# Binder side chains at a charged site on an AlpA family protein

This site on the AlpA family phage regulatory protein from Burkholderia posed a problem of mixed chemistry. Small nonpolar side chains lay among serine, histidine, glutamate, lysine and arginines, so a binder had to cover hydrophobic surface while accommodating polar and charged groups beside it.

Target sequence: MKPIYLDIESVSAAISLSPAVIHKLVRQEEFPKPRALSGRRVGWLTREIEEWAEARTPSEFLPPPNCGTGRRKANAHVPD

The starting design was a helical minibinder of 91 residues: SESEFENAVSWFFVAWERAIEAGDYERAYNTMLEGLAELLPIALEIRKERLFNLMEIMFEQALEAAKRIGAEKEWRRLYRAFLRKRKKALQ

Co-folded model of the target and the binder:
């Protein structure tokens, strides 16, 4: 059974983002808000972290490998 | 410990949110300053860049409240002092 709540260290390890980045995302309303548990303990619902992770879009910034078209890799010039 | 530091940072952000929801920007600002004052000696003892990065995010958050209560000058003075201590600790 997976834990219902994760502390910041566990969230950081689970999604490969630093605690500083995680808090920036929370501030920007781009990551689930943590919940107060007991005393000064804070945690994130595991389910909310998983839902956030599933909502990430695949990267579109890198061109695909050259697959017989003869096209060389271009500089990254189109943000998306 | 580093884990307790990180948990405390998260707690201060939750306390911040509660103050903002109540419309109490002075409490929000003071909450962050109290957190920074509590965490600074720990960060200076451990001397890891990632702990100072967390404190920097706390300063950035506090600026939003400082602007609303007219405390930007105080915030800037404290932030500059923090940056000097961070630089010395990590050299």
């Amino acid at each position: 059974m997976k834990p219902i709540y994760l502390d910041i260290e566990s969230v950081s390890a689970a999604i490969s983002l630093s605690p500083a980045v995680i808090h920036k995302l929370v501030r920007q309303e781009e990551f689930p808000k943590p919940r107060a548990l007991s005393g000064r303990r804070v945690g994130w619902l595991t389910r909310e972290i998983e839902e956030w992770a599933e909502a990430r879009t695949p990267s579109e910034f890198l061109p695909p490998p050259n697959c017989g078209t003869g096209r060389r890799k271009a500089n990254a010039h189109v943000p998306d | 410990s580093e884990s307790e530091f990180e948990n405390a940072v998260s707690w201060f952000f939750v306390a911040w949110e509660r103050a903002i929801e109540a419309g109490d920007y002075e409490r929000a600002y003071n909450t962050m300053l109290e957190g920074l004052a509590e965490l600074l000696p720990i960060a200076l003892e451990i001397r890891k860049e990632r702990l100072f990065n967390l404190m920097e995010i706390m300063f950035e958050q506090a600026l939003e409240a400082a602007k609303r209560i007219g405390a930007e000058k105080e915030w800037r003075r404290l932030y500059r002092a923090f940056l000097r201590k961070r630089k010395k600790a990590l050299q």

All structures and binding effects described here were predicted by computation, and none was measured in a laboratory. Every mutation was made in the binder, and each variant was compared with the baseline, the best design up to that point.

## 1. Valine 9 to leucine and tryptophan 11 to tyrosine

Mutating valine 9 to leucine and tryptophan 11 to tyrosine, both in helix 1, was predicted to be very harmful. Trp11 had rested against target Arg40 and Val42, while the binder's Val9 only grazed target His23. The variant could not be placed reliably on the target. Losing the broad indole ring may have mattered, but neither mutation was tested alone.

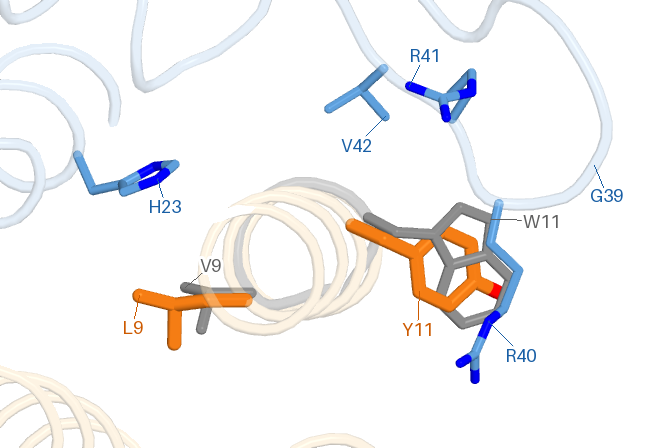
Tryptophan 11 to tyrosine and valine 9 to leucine, with old side chains gray, new ones orange, and target residues, including His23, Arg40 and Val42, blue. The close-ups each come from a single predicted structure, whose polar contacts are dashed; a bond that most other predictions lack is treated as absent in the text.

## 2. Serine 3 to arginine and phenylalanine 13 to serine

Computed binding went down sharply with serine 3 to arginine and phenylalanine 13 to serine. In helix 1, Ser3 had hydrogen-bonded to target Glu9, and Phe13 had leaned on target His23. No dependable binding arrangement emerged. Serine offers little to replace an aromatic face, which may explain the loss.

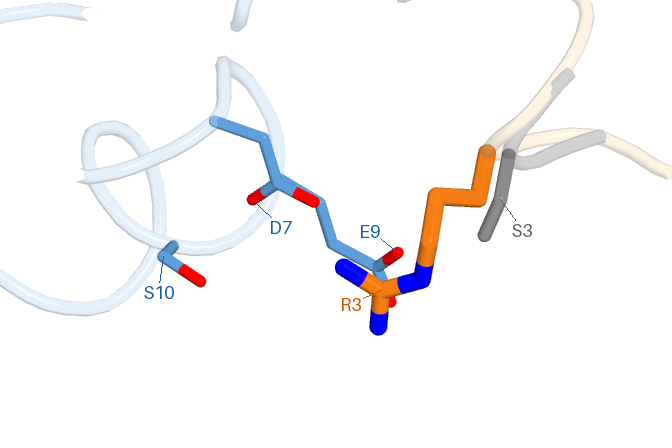
Serine 3 to arginine, overlaid on the earlier pose, near target Asp7, Glu9 and Ser10.

## 3. Glutamate 6 to asparagine and leucine 54 to aspartate

The variant combining glutamate 6 to asparagine with leucine 54 to aspartate was predicted to bind far better. In helix 1, Glu6 had held a negative charge near target Glu9, whereas Asn6 hydrogen-bonded to that residue and lay against target Pro19. In helix 3, Leu54 had covered target Pro19 and Ala20; Asp54 kept the Ala20 contact and hydrogen-bonded to target Ser18.

The binder also moved. Its Val9 met target Pro19 and Ala20, its Ser10 traded target Val42 for Ile8, and its Asn7 lost hydrogen bonds to the target backbone at Arg40 and Val42. Relieved repulsion and new polar pairing probably contributed, in unknown shares. Both mutations were carried into the new baseline.

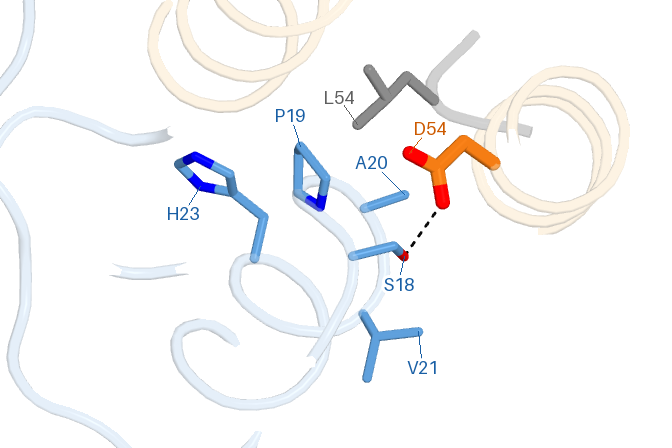
Leucine 54 to aspartate beside target Ser18, Pro19 and Ala20.

## 4. Phenylalanine 12 to tyrosine

Changing phenylalanine 12 to tyrosine left computed binding about level. This helix 1 ring had lain against target Arg40, and tyrosine formed a hydrogen bond to it instead. The bond may only have repaid the cost of taking polar groups out of water. The baseline kept phenylalanine.

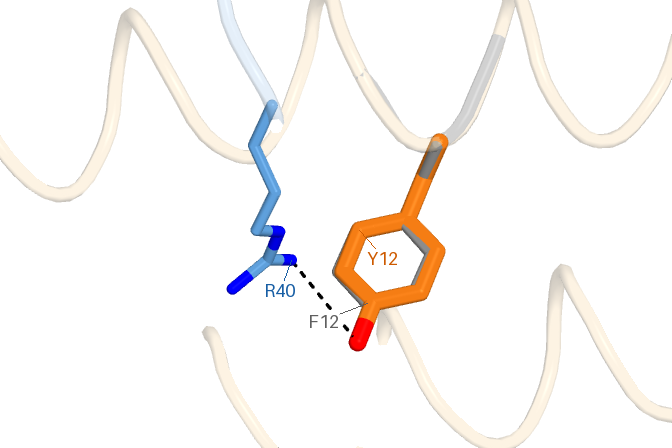
Phenylalanine 12 to tyrosine at target Arg40, with the old binder overlaid on the new pose.

## 5. Asparagine 6 to leucine and isoleucine 57 to tryptophan

Together, asparagine 6 to leucine and isoleucine 57 to tryptophan were predicted to destabilize the complex greatly. Leu6 still touched target Pro19 but could not hydrogen-bond to Glu9. In helix 3, Ile57 had fitted against target Ala20 and Val21, while the bulkier Trp57 merely brushed target Arg27. The binder moved, regaining some contacts of the starting design. Either mutation could have been responsible.

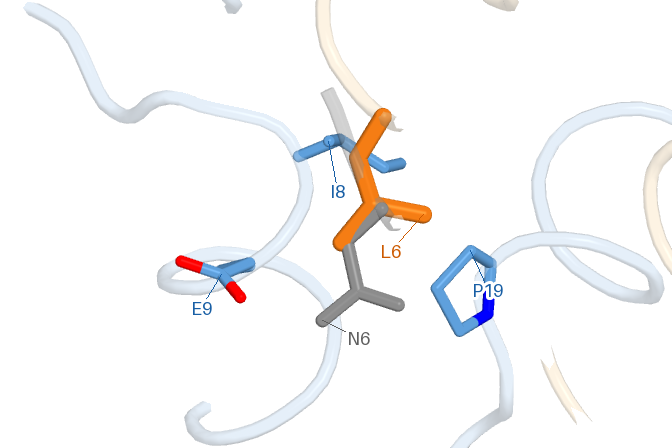
Asparagine 6 to leucine near target Ile8, Glu9 and Pro19.

## 6. Serine 10 to isoleucine

On its own, serine 10 to isoleucine was computed to be strongly unfavorable. Ser10, in helix 1, had sat against target Ile8 and His23 and hydrogen-bonded to the histidine. Ile10 contacted target Ile8, Val42 and Trp44 but left His23, and the binder's Val14 lost target Val42. The added hydrophobic contact apparently could not replace a small side chain with a well-placed hydroxyl.

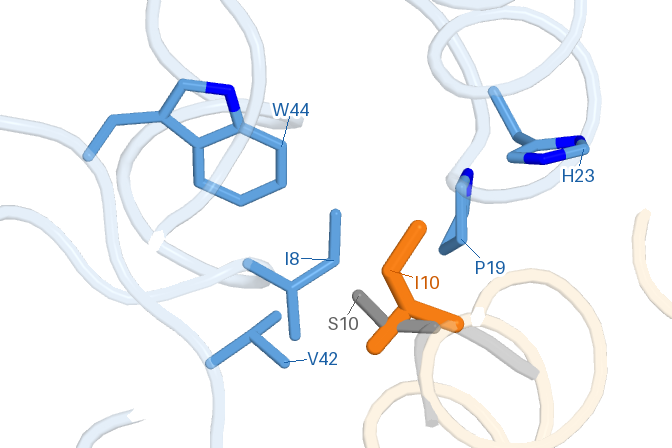
Serine 10 to isoleucine among target Ile8, His23, Val42 and Trp44.

## 7. Asparagine 6 to tryptophan

With asparagine 6 to tryptophan, the design was predicted to bind much worse. Trp6 gave up the hydrogen bond to target Glu9 and spread over target Pro19, Ala20 and His23. The binder settled differently, and its Val9 left target Pro19 and Ala20, suggesting that the large ring displaced a neighbor as well as removing a polar link.

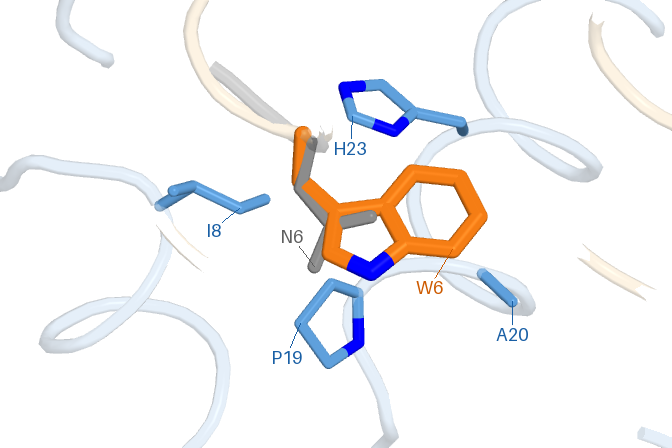
Asparagine 6 to tryptophan near target Pro19, Ala20 and His23, with the old binder overlaid on the new pose.

## 8. Serine 10 to valine and phenylalanine 13 to valine

Computed binding fell steeply for serine 10 to valine paired with phenylalanine 13 to valine. Ser10 had hydrogen-bonded to target His23, and the binder's Phe13 had covered target Ala20 and His23. Valine supplies neither a hydroxyl nor a ring, so the histidine plausibly lost its partners, although the modelled complex was too uncertain to show new contacts.

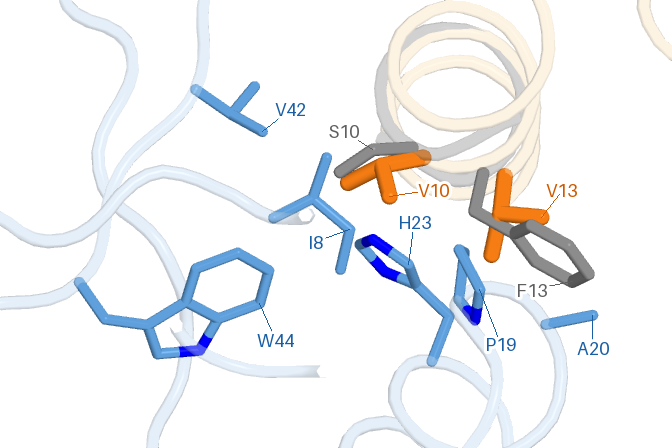
Serine 10 to valine and phenylalanine 13 to valine, overlaid on the earlier pose, near target Ile8, Ala20 and His23.

## 9. Isoleucine 57 to leucine and glutamate 60 to alanine

In helix 3, isoleucine 57 to leucine with glutamate 60 to alanine was predicted to be highly harmful. Leu57 preserved the contacts with target Ala20 and Val21, but Ala60 lost the salt bridge that glutamate had made with target Lys24. The missing charge pair was the more visible explanation, though a cost from leucine's different branching could not be excluded.

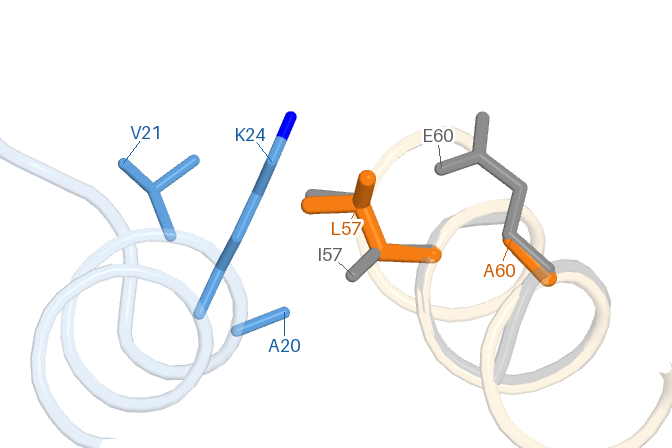
Isoleucine 57 to leucine and glutamate 60 to alanine opposite target Ala20, Val21 and Lys24.

## 10. Asparagine 6 to histidine

Mutating asparagine 6 to histidine was predicted to destabilize the complex severely. His6 lay against target Ile8 and Pro19 without bonding to Glu9. Farther away, the binder's Glu60 lost its salt bridge to target Lys24. Polarity alone seemed insufficient here, perhaps because the ring could not position a hydrogen-bond donor as the amide did.

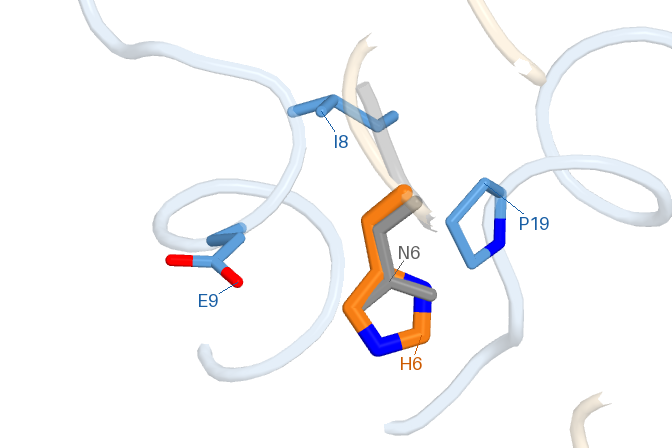
Asparagine 6 to histidine beside target Ile8, Glu9 and Pro19.

## 11. Asparagine 7 to valine and isoleucine 57 to valine

The combination of asparagine 7 to valine and isoleucine 57 to valine was predicted to be harmless, with no clear gain. Position 7 only skimmed the target before and after. Val57 kept target Ala20 and exchanged Val21 for Lys24. At target Arg27, the binder gained a Trp16 contact and lost its Glu64 salt bridge. These changes may have balanced, and neither mutation was kept.

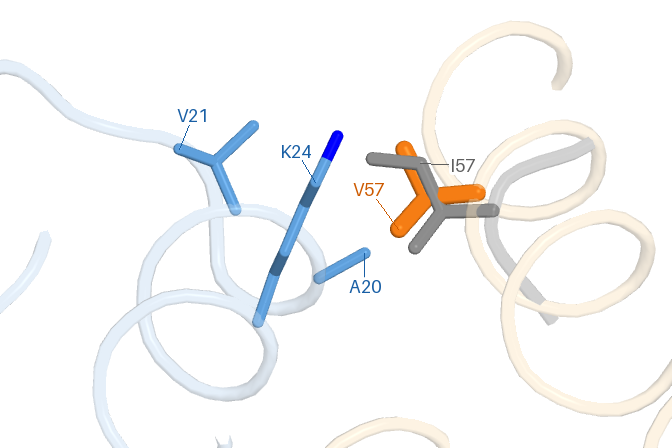
Isoleucine 57 to valine near target Ala20, Val21 and Lys24.

## 12. Serine 3 to arginine

Tested alone, serine 3 to arginine was computed to be roughly neutral and was not adopted. Arg3 replaced the hydrogen bond to target Glu9 with simple contact and formed a salt bridge to target Asp7, apparently an even trade. This pointed toward phenylalanine 13 to serine as the problem in variant 2, although that baseline was different.

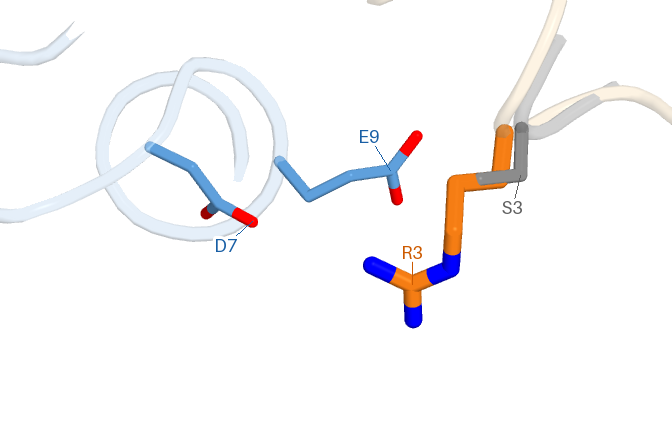
Serine 3 to arginine beside target Asp7 and Glu9.

## 13. Serine 10 to lysine

The serine 10 to lysine variant was predicted to bind far worse. Serine had fitted against target Ile8 and His23, whereas no trustworthy complex was obtained with lysine. A long, charged side chain probably could not be accommodated there, consistent with the preference for a small hydroxyl suggested by isoleucine.

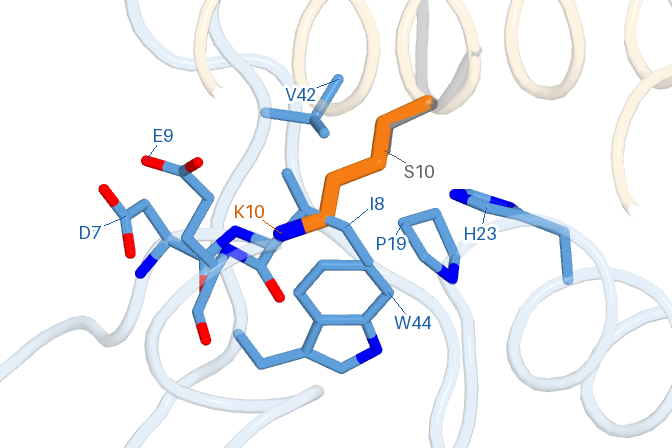
Serine 10 to lysine, overlaid on the earlier pose, among target Ile8, His23, Val42 and Trp44.

## 14. Aspartate 54 to tyrosine

A large drop in computed binding followed aspartate 54 to tyrosine. Tyr54 covered target Pro19, Ala20 and His23 but lacked the hydrogen bond to Ser18. The binder repositioned, and its Ser3 lost the bond to target Glu9. Like the original leucine, tyrosine offered bulk where a short hydrogen-bond acceptor seemed better suited.

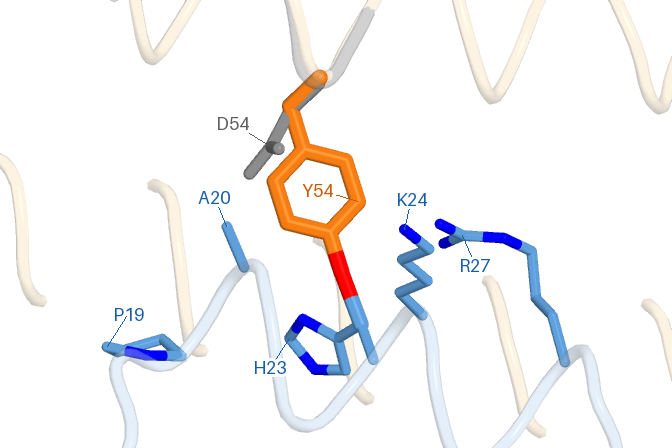
Aspartate 54 to tyrosine near target Pro19, Ala20 and His23, with the old binder overlaid on the new pose.

## 15. Glutamine 61 to phenylalanine

Changing glutamine 61 to phenylalanine was predicted to stabilize the complex. Gln61, in helix 3, had scarcely reached target Arg27, while Phe61 lay against both Lys24 and Arg27. The binder's Trp16 also gained contact with target Arg27, and its Ile57 with target Lys24. Lysine and arginine have long hydrocarbon stems and positive ends that can both interact with an aromatic face, which likely suited the ring. Phe61 joined Asn6 and Asp54 in the baseline.

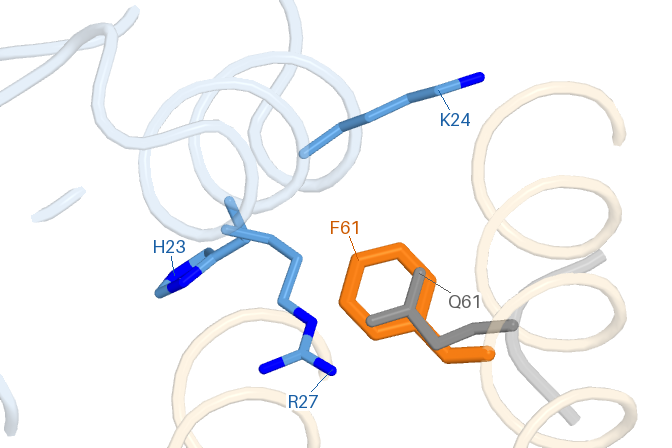
Glutamine 61 to phenylalanine beside target His23, Lys24 and Arg27.

## 16. Asparagine 6 to isoleucine and isoleucine 20 to tyrosine

Computed binding went down with asparagine 6 to isoleucine and isoleucine 20 to tyrosine. Ile6 touched target Ile8, Glu9 and Pro19 but lacked asparagine's hydrogen bond. Farther along helix 1, Tyr20 made fuller contact with target Arg27 than isoleucine had, and the binder's Glu21 gained a salt bridge to that arginine. Those gains may have softened the loss at position 6, but the effects were not separated.

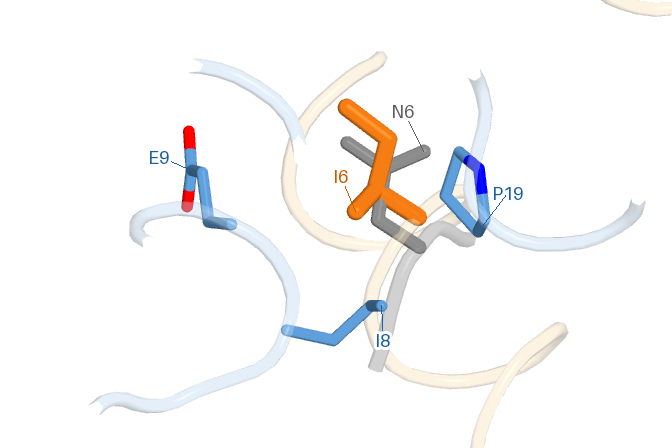
Asparagine 6 to isoleucine near target Ile8, Glu9 and Pro19.

## 17. Phenylalanine 61 to glutamate

Phenylalanine 61 to glutamate was computed to be unfavorable. Glu61 touched target Lys24 but no longer Arg27, and the binder's Glu60 and Glu64 lost their respective salt bridges to those residues. Although an acid might seem suited to this basic patch, crowding carboxylates together may have disturbed the existing pairs.

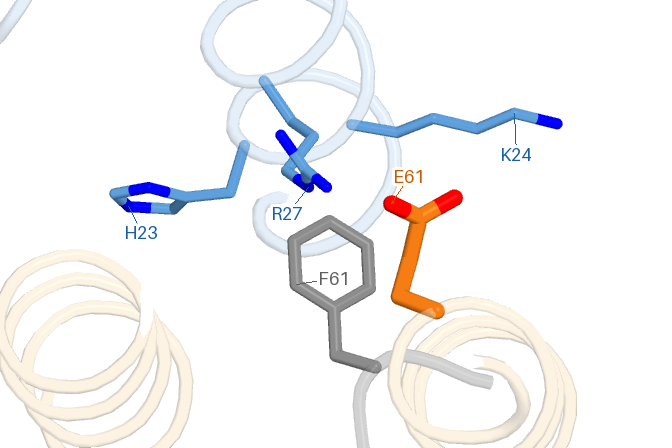
Phenylalanine 61 to glutamate opposite target His23, Lys24 and Arg27.

## 18. Phenylalanine 61 to leucine

The mutation of phenylalanine 61 to leucine was predicted to be very harmful. Leu61 retained contact with target Arg27 but lost Lys24, suggesting that spanning both took a broad ring and that hydrophobicity was not enough. The contacts did not explain why leucine cost more than glutamate.

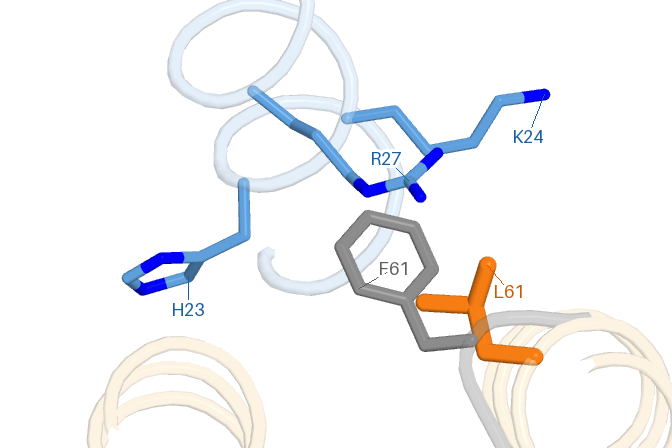
Phenylalanine 61 to leucine near target His23, Lys24 and Arg27.

## 19. Glutamate 2 to tyrosine and serine 10 to isoleucine

Carrying glutamate 2 to tyrosine and serine 10 to isoleucine, this variant was predicted to bind much worse. Position 2 made only glancing contact with target Glu9 in either form. Ile10 again exchanged the bond to target His23 for contact with Val42 and Trp44, and the binder's Val14 again lost target Val42. The resemblance to variant 6 made isoleucine the likelier cause.

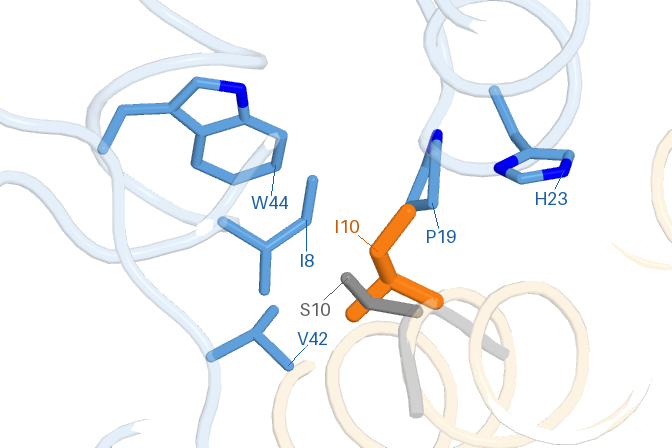
Serine 10 to isoleucine beside target Ile8, His23, Val42 and Trp44.

## The best design and what the target wants

Variant 15 was the best overall and was predicted to bind far better than the start, with a confidently modelled interface. It carried glutamate 6 to asparagine, leucine 54 to aspartate and glutamine 61 to phenylalanine.

Final sequence: SESEFNNAVSWFFVAWERAIEAGDYERAYNTMLEGLAELLPIALEIRKERLFNDMEIMFEFALEAAKRIGAEKEWRRLYRAFLRKRKKALQ

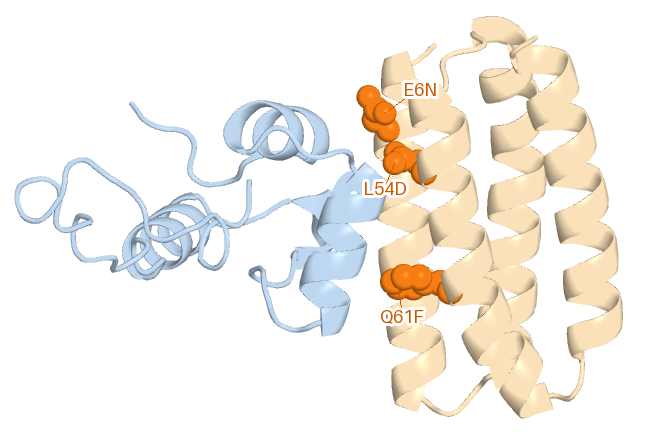
The whole final complex, with the target pale blue, the binder pale orange, and side chains that differ from the start as orange spheres.

The predictions favored compact polar side chains at specific places on binder helices 1 and 3: asparagine at 6 for target Glu9, serine at 10 for target His23, and aspartate at 54 for target Ser18. Around them, the binder's Val9, Phe13 and Ile57 covered the target helix from Pro19 to Lys24, while its Trp11, Phe12 and Val14 met target Arg40 and Val42. At target Lys24 and Arg27, the favored arrangement was phenylalanine at binder position 61, flanked by salt bridges from Glu60 and Glu64. Binder positions 3, 7 and 12 tolerated the substitutions made in the neutral variants, as did 57 with valine.

The predictions argued against larger or more hydrophobic residues at binder positions 6, 10 and 54, even when they added contacts, and against leucine or another acid at 61. Paired mutations suggested, less firmly, avoiding a negative charge at 6, smaller side chains at 11 and 13, tryptophan at 57, and loss of the acid at 60.